# Shaping a nanobody interface, one replacement at a time

The target is an aminodeoxyfutalosine deaminase/imidazolonepropionase-like composite domain-containing protein.

Target sequence: MRTIHAGTLLRTTPDAEPRPGQGVLVSGDRVEAVGPLDELTGAYPQVRVRHWAGTLGPALVHDGPLPAAPTPRERVHALFRLGVAAVPAARLTDPDLRAAALRSHVAVPATPAPRVLTVGVRADLAVFAPDGTCLATVVAGRLLHRTT

Starting nanobody, numbered sequentially along its chain: QVQLVETGGGLVQPGGSLRLSCTASGFTISNVPMRWVRQAPGKGLEWLSGIRGKEKTTTYADSVKGRFTISRDNAKNTLYLQMNSLQPDDTAVYFCAASGGNGGGGGKIIWWILYWGQGTQVTVSS

This is the structural model for those sequences.
């Protein structure tokens, strides 16, 4: 399954200036291409394009306080509402929360280093509106959080 | 190896004041959007205040506006939160955080956080 994601802006590294007119081609759970949206749609005219009114970039690694919720599954979804697709192992000491995170394909890296969006990496993406709302979170190529 | 370390928390009586510090290493805070966030026991994350690097613009959540002041000292690579008129409802672990990009205006939304501090406990109790 392939999908092109296109934000108003794209940021491929966490501290780069965002650029307009860019898209990300996701194939399965991986980033297949990153580049000008018109070139992606021209090369892959049959592929669905999802447009987002915000800045698209790599999903976050959350090395901070974990959100509270009544169940582990709801806690994981609260991470997706923050644009998070990874939580370092040191933060996931609760076995039930860790199991829920792994079932939803949340990555558990050894270190909290921010991700860089390049070809071949796992398709972990987030979109943030100008007001700071997380519009969408893609985890291993799957859209697990979106606003309607 | 980015690190943010909060200090200055503690026990204070209602109506009291505290000044929190957050010292950054591994990056320079002067052009990075910085934020304060808190988490009360059993509660969600609450955005409190932010300061943007380039614009030097400060923003505050309605719950702390007028009582809390965010500032930074670029020479010390340190972010501050001056907290006045503290009340029991202000009891929480306080985190500083560095954001990516130019997040929008204020409010209660936790934005694009790249780095978190370890947190410092503030307890307001008589």
């Amino acid at each position: 399954m392939r999908t092109i994601h296109a934000g108003t802006l794209l940021r491929t590294t966490p501290d780069a200036e965002p650029r307009p007119g860019q898209g990300v081609l996701v194939s399965g759970d991986r980033v297949e291409a990153v580049g000008p949206l018109d070139e992606l749609t021209g090369a892959y005219p049959q592929v669905r394009v999802r447009h987002w009114a915000g800045t698209l970039g790599p999903a976050l690694v959350h090395d901070g306080p974990l959100p509270a919720a009544p169940t582990p599954r709801e806690r994981v979804h609260a991470l997706f509402r923050l644009g998070v697709a990874a939580v370092p192992a040191a933060r996931l000491t609760d076995p039930d929360l860790r199991a829920a995170a792994l079932r939803s394909h949340v990555a558990v890296p050894a270190t909290p280093a921010p991700r860089v969006l390049t070809v071949g990496v796992r398709a972990d993406l987030a979109v943030f509106a100008p007001d700071g709302t997380c519009l969408a979170t893609v985890v291993a190529g799957r859209l697990l959080h979106r606003t309607t | 190896q980015v690190q943010l370390v909060e200090t200055g928390g503690g026990l204070v009586q209602p109506g009291g004041s505290l000044r929190l510090s957050c010292t950054a290493s591994g990056f320079t805070i002067s052009n990075v959007p910085m934020r304060w966030v808190r988490q009360a026991p059993g509660k969600g994350l609450e955005w409190l205040s932010g300061i943007r690097g380039k614009e030097k613009t400060t923003t505050y959540a309605d719950s702390v506006k007028g009582r809390f002041t965010i500032s930074r000292d670029n020479a010390k690579n340190t972010l501050y939160l001056q907290m006045n008129s503290l009340q029991p409802d202000d009891t929480a672990v306080y985190f500083c955080a560095a954001s990516g990009g130019n997040g929008g205006g204020g409010g209660k939304i936790i934005w694009w956080i790249l780095y978190w501090g370890q947190g410092t406990q503030v307890t307001v109790s008589s």

All structures here, and all judgments of whether a replacement strengthens, weakens or maintains binding, are computed rather than measured.

## CDR3 and CDR1

Trial 1. The binder's Trp111, in CDR3, rests against target Asp131 and Gly132 and hydrogen-bonds to the Asp131 backbone. What does W111Q do?

Prediction: Computed binding goes down, and the starting design remains the parent, the design on which the next trial builds. The variant cannot be placed reliably on the target. Glutamine can still donate a hydrogen bond, so the missing ingredient is probably the broad indole ring.

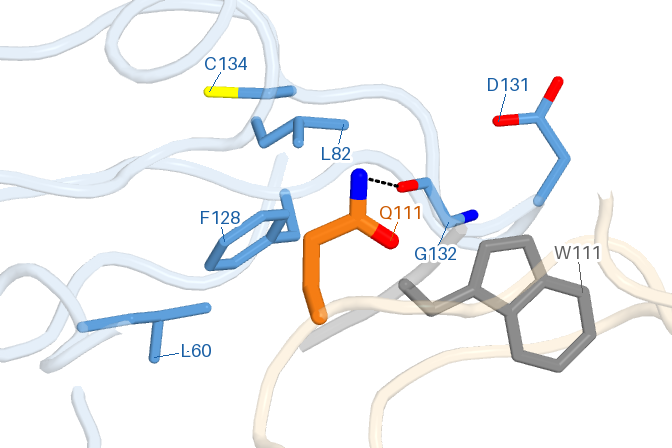
W111Q near target Asp131 and Gly132, with the old side chain gray, the new one orange and target residues blue. Throughout, dashed lines are the polar contacts of just the one model drawn; the text counts only contacts that most of the models share.

Trial 2. Val32, in the binder's CDR1, makes no lasting contact with the target. Does V32H matter?

Prediction: The variant comes out ahead in the prediction and becomes the parent. His32 just reaches target Asp15. A polar ring may suit this acidic neighbor better than valine does, though so faint a contact is a thin explanation.

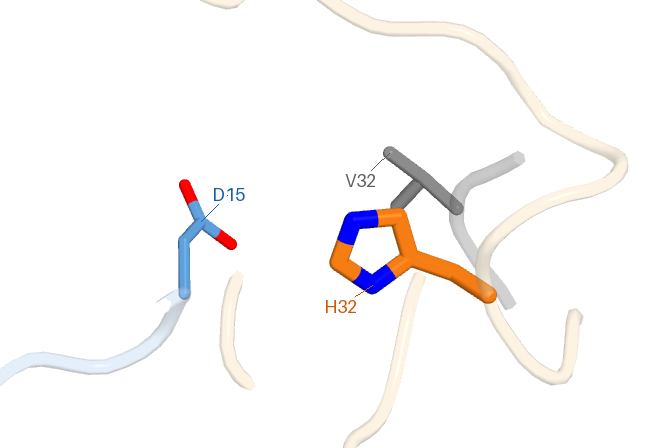
V32H beside target Asp15.

Trial 3. The binder's Trp112 lies against target Arg11, Thr55, Leu60 and Phe128. What happens when W112G removes its side chain?

Prediction: The predicted effect is positive, and Gly112 is carried forward. Glycine only grazes Leu60 and Phe128, but the binder repositions: its Trp111 now meets target Arg11 and Phe128, and its Tyr115 meets target Pro114. Removing one ring apparently lets the neighboring ring use that surface to better effect.

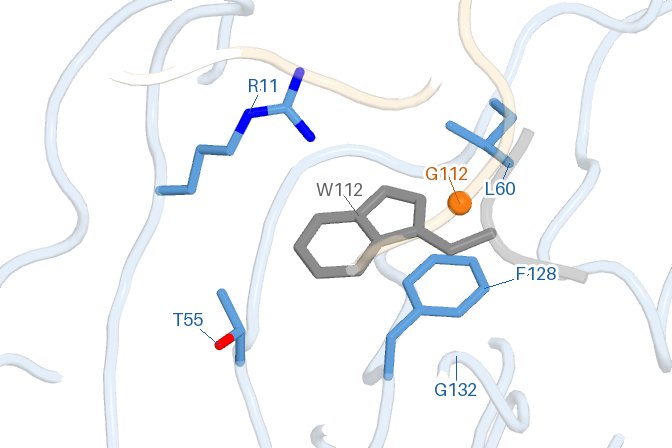
W112G with target Arg11, Thr55, Leu60 and Phe128.

Trial 4. Binder Ile113 makes only light contact with target Leu60. How does I113F fare?

Prediction: It comes out far behind in the prediction, so Ile113 stays. No dependable bound arrangement emerges. The larger, rigid ring may not fit the space that isoleucine occupies.

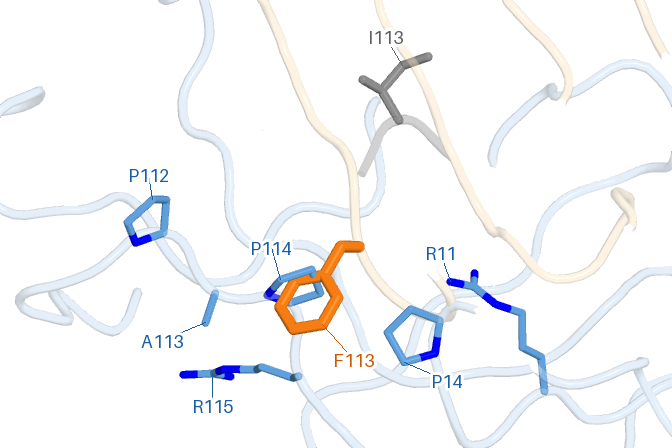
I113F, laid onto the parent's pose, near target Arg11, Pro14 and Pro114.

Trial 5. The parent's Gly112 skims target Leu60 and Phe128. What follows from G112Q?

Prediction: Computed binding drops sharply, and glycine is retained. Gln112 presses against both residues, but the binder moves. Its Trp111 gains target Gly132 and loses Arg11, while its Tyr115 leaves target Pro114. A side chain at 112 seems to cost its neighbors more than it contributes itself.

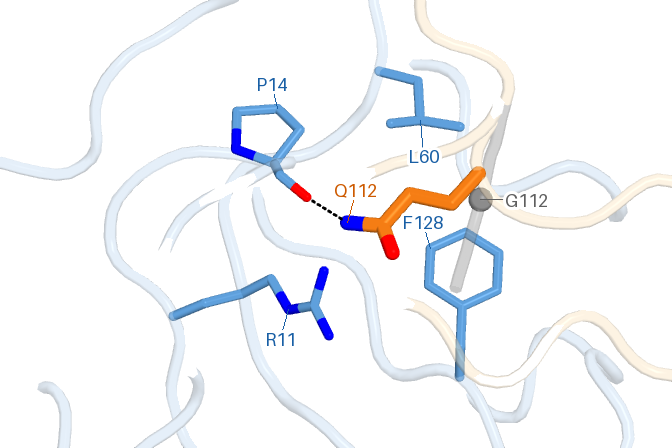
G112Q with target Arg11, Pro14, Leu60 and Phe128.

## The glycine-rich stretch of CDR3

Trial 6. Binder Gly105 has no consistent partner on the target. What is the effect of G105N?

Prediction: The replacement is predicted to be harmless but no real help, and the parent is unchanged. Asn105 brushes target Glu17, probably too lightly for a neutral amide to count.

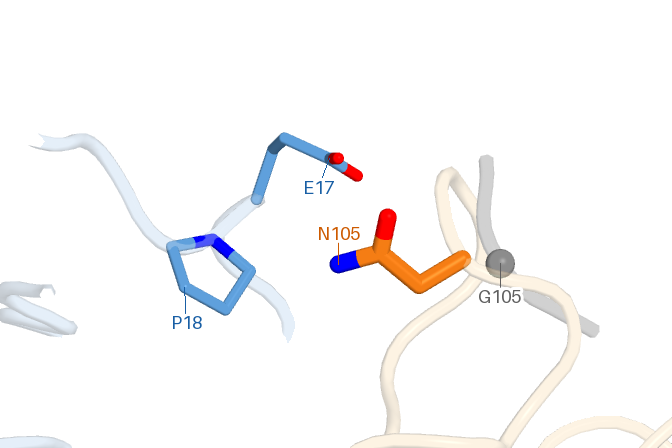
G105N near target Glu17 and Pro18.

Trial 7. Next door, binder Gly104 also lacks a stable contact. Does G104K change anything?

Prediction: Computed binding stays about level, and the replacement is not adopted. Lys104 makes only glancing contact with target Glu17. The charges are complementary, but this position may not bring them together closely enough.

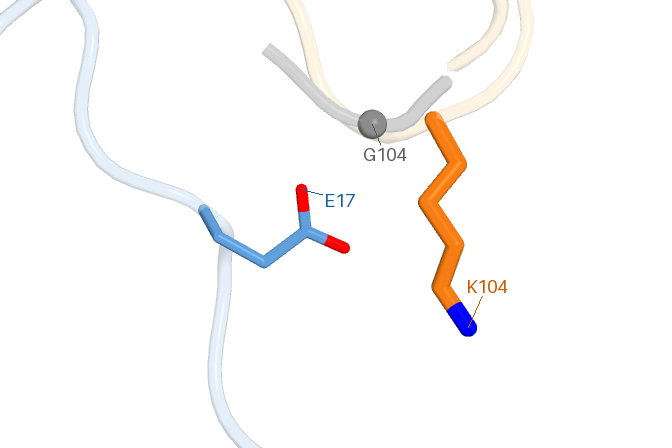
G104K near target Glu17.

Trial 8. Binder Gly100 sits just within reach of target Arg11 and Pro14. How does G100D compare with the parent?

Prediction: The variant is much less likely to bind, by the model, and is set aside. It has no trustworthy placement, so there is no evidence of a salt bridge to Arg11. The loop may need glycine's small size or backbone freedom here.

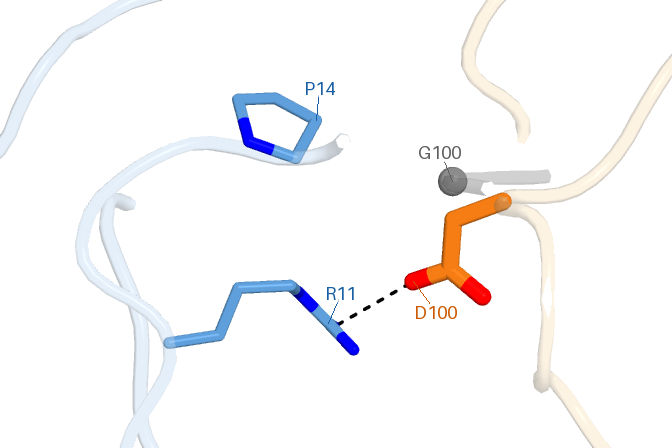
G100D with target Arg11 and Pro14.

Trial 9. Binder Gly101 and target Pro14 share a hydrogen bond between their backbones. What does the added methyl group of G101A do?

Prediction: The predicted effect is strongly negative, so Gly101 remains. The hydrogen bond disappears, leaving Ala101 in faint contact with target Ala16. Making that bond probably requires a backbone shape or close approach that even a methyl group disturbs.

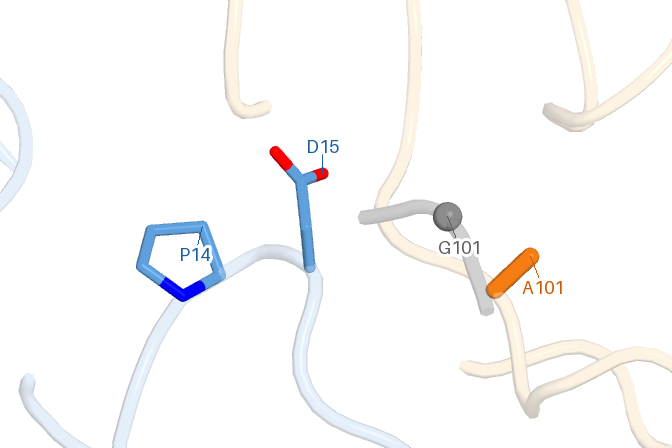
G101A beside target Pro14 and Asp15.

## The hydrophobic stretch of CDR3

Trial 10. Binder Gly112 still lightly touches target Leu60 and Phe128. What comes of an aromatic replacement, G112Y?

Prediction: It is predicted to be very harmful, and the parent stands. Tyr112 lies against target Arg11, Leu60 and Phe128 and hydrogen-bonds to the Pro14 backbone. However, the binder shifts, and its Trp111 loses both Arg11 and Phe128. Tryptophan, glutamine and tyrosine all trail glycine here, which suggests that leaving room for Trp111 matters more than adding contacts at 112.

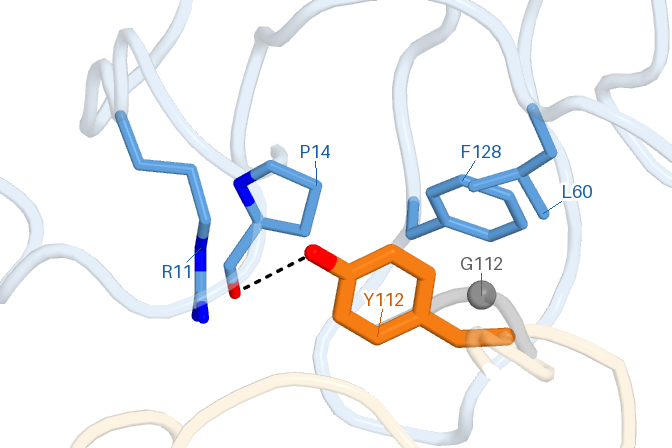
G112Y among target Arg11, Pro14, Leu60 and Phe128.

Trial 11. The binder's Ile109 grazes target Leu9 and Thr55. Where does I109N leave the design?

Prediction: Far behind in the prediction, so isoleucine is kept. Asn109 hydrogen-bonds to the backbone of target Asp131 in an altered pose. Binder Ile110 and Trp111 pick up target Leu82, and Trp111 gains Gly132 but loses Arg11. The polar side chain may draw the loop into a less favorable position.

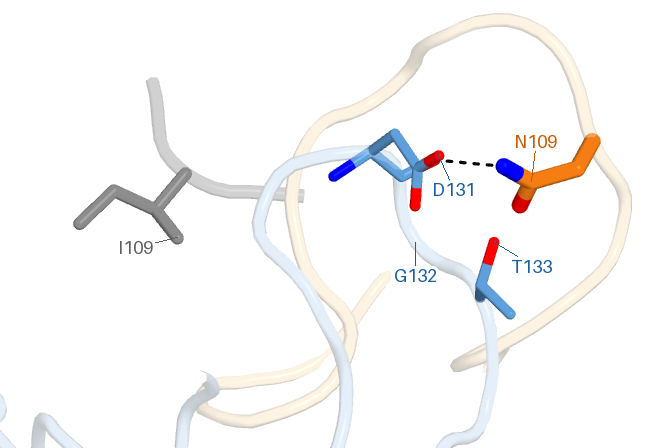
I109N, with the parent laid onto the new pose, near target Asp131, Gly132 and Thr133.

Trial 12. Binder Leu114 rests on target Pro14. What is expected of L114F?

Prediction: Computed binding falls steeply, and Leu114 stays. The model settles on no convincing complex. Both side chains are hydrophobic, so size or shape is the likely problem, as at position 113.

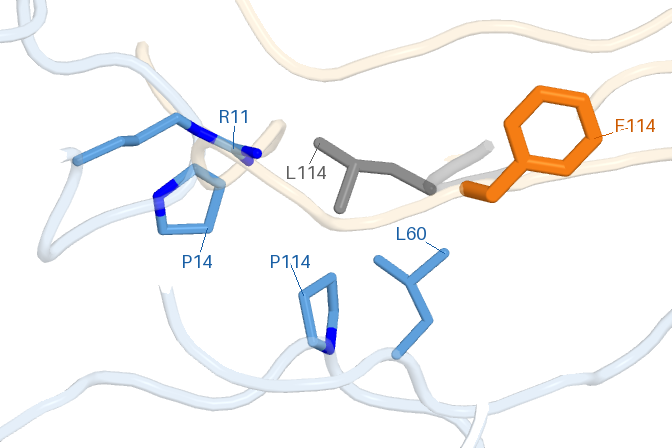
L114F, laid onto the parent's pose, with target Arg11, Pro14, Leu60 and Pro114.

## Along CDR3, from Asn102 to Trp111

Trial 13. The parent's Gly105 remains without a steady target contact. How does G105K perform?

Prediction: Computed binding goes up, and this variant becomes the parent. Lys105 lies against target Glu17. Since asparagine here and lysine at 104 made little difference, the gain plausibly needs a long, positive side chain at this particular position.

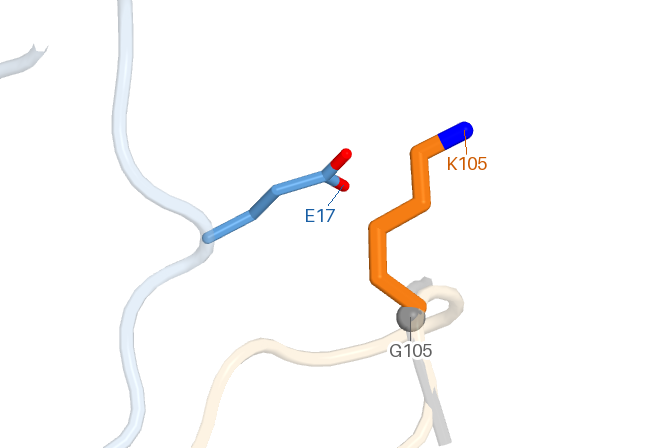
G105K beside target Glu17.

Trial 14. Binder Gly104 has no regular contact with the target. What does G104P do?

Prediction: The predicted effect is negative, and glycine stays. Pro104 finds no partner either, while binder Leu114 loses its contact with target Pro114. Lysine was tolerated here, so proline's constrained backbone is the likelier cause, with effects that may travel along the loop.

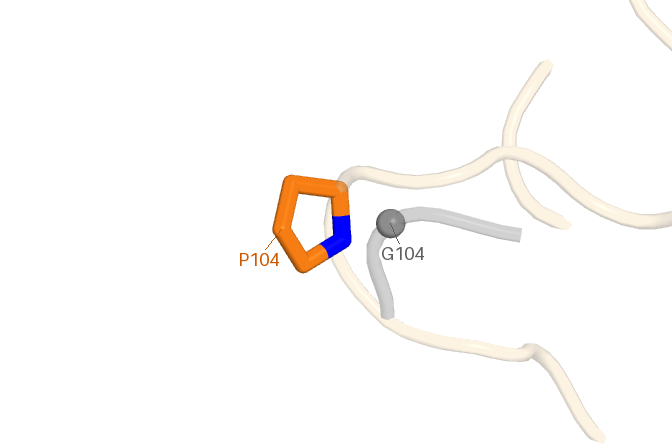
G104P, with no target residue near enough to be drawn.

Trial 15. Binder Trp111 now lies across target Arg11, Thr55, Leu56, Gly57 and Phe128. How does W111Q fare in this setting?

Prediction: The variant is less likely to bind, by the model, and tryptophan is retained. The binder rearranges so that Gln111 meets target Leu82, Thr133 and Cys134, hydrogen-bonding to the Cys134 backbone. Binder Ile109 takes over target Gly132 from Ile110, which moves onto Leu82, and binder Gly112 forms a backbone hydrogen bond with Leu82. Binder Lys105 loses target Glu17. The new contacts apparently cannot make up for the lost ring packing and charge pairing.

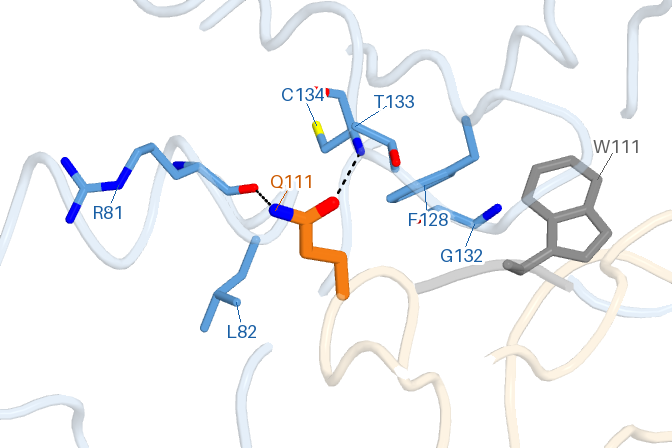
W111Q, with the parent laid onto the new pose, near target Leu82, Phe128, Thr133 and Cys134.

Trial 16. Binder Asn102 brushes target Asp15, Ala16, Glu17 and Pro18. What results from N102I?

Prediction: It is predicted to be harmful and is not carried forward. Ile102 keeps only a slight contact with Glu17. A branched, nonpolar side chain probably suits this acidic loop less well than an amide does.

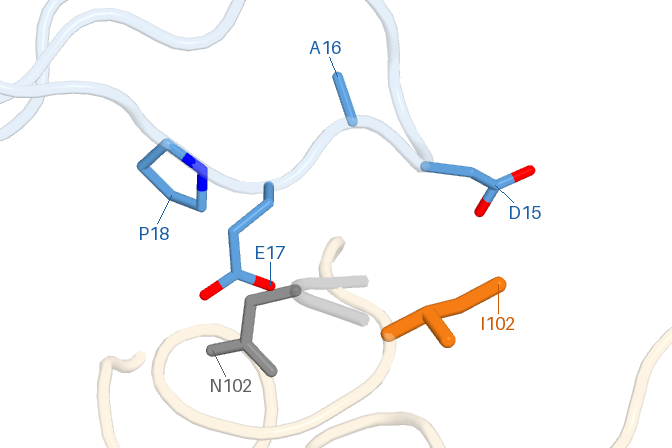
N102I alongside target Asp15, Ala16, Glu17 and Pro18.

## The whole interface

The best design is V32H/W112G/G105K. It comes out far ahead of the start in the prediction, and its interface is modelled with confidence.

Final sequence: QVQLVETGGGLVQPGGSLRLSCTASGFTISNHPMRWVRQAPGKGLEWLSGIRGKEKTTTYADSVKGRFTISRDNAKNTLYLQMNSLQPDDTAVYFCAASGGNGGKGGKIIWGILYWGQGTQVTVSS

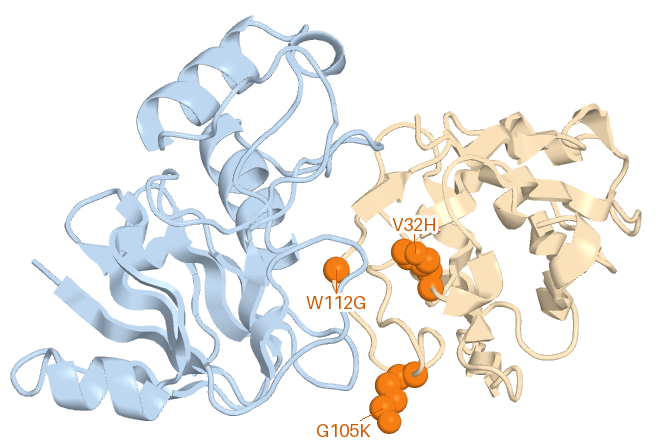
The final complex, with the target pale blue, the binder pale orange and the side chains changed by V32H/W112G/G105K as orange spheres.

The predictions favor a binder with tryptophan at 111, spread over target Arg11, Thr55 to Gly57 and Phe128, and glycine at 112, apparently to give it room. Nearby, binder Ile110 meets target Gly132, Leu114 meets Pro14 and Pro114, and Tyr115 also meets Pro114. Along the target loop from Pro14 to Pro18, they favor Gly101 for its backbone hydrogen bond, a positive Lys105 against Glu17, and polar His32 and Asn102.

The binder's framework supplies another patch, which no trial tests. Leu45, Phe95 and Trp116 gather around target Pro65, Trp116 also covers His62 to Gly64, and Gln39 hydrogen-bonds to the backbone of target Leu66.

The predictions disfavor glutamine at binder position 111, sizeable side chains at 112, phenylalanine at 113 or 114, asparagine at 109 and isoleucine at 102. They also argue against proline at 104 and against giving up glycine at 100 or 101. Above all, they warn against adding contacts that move Trp111 away from target Arg11.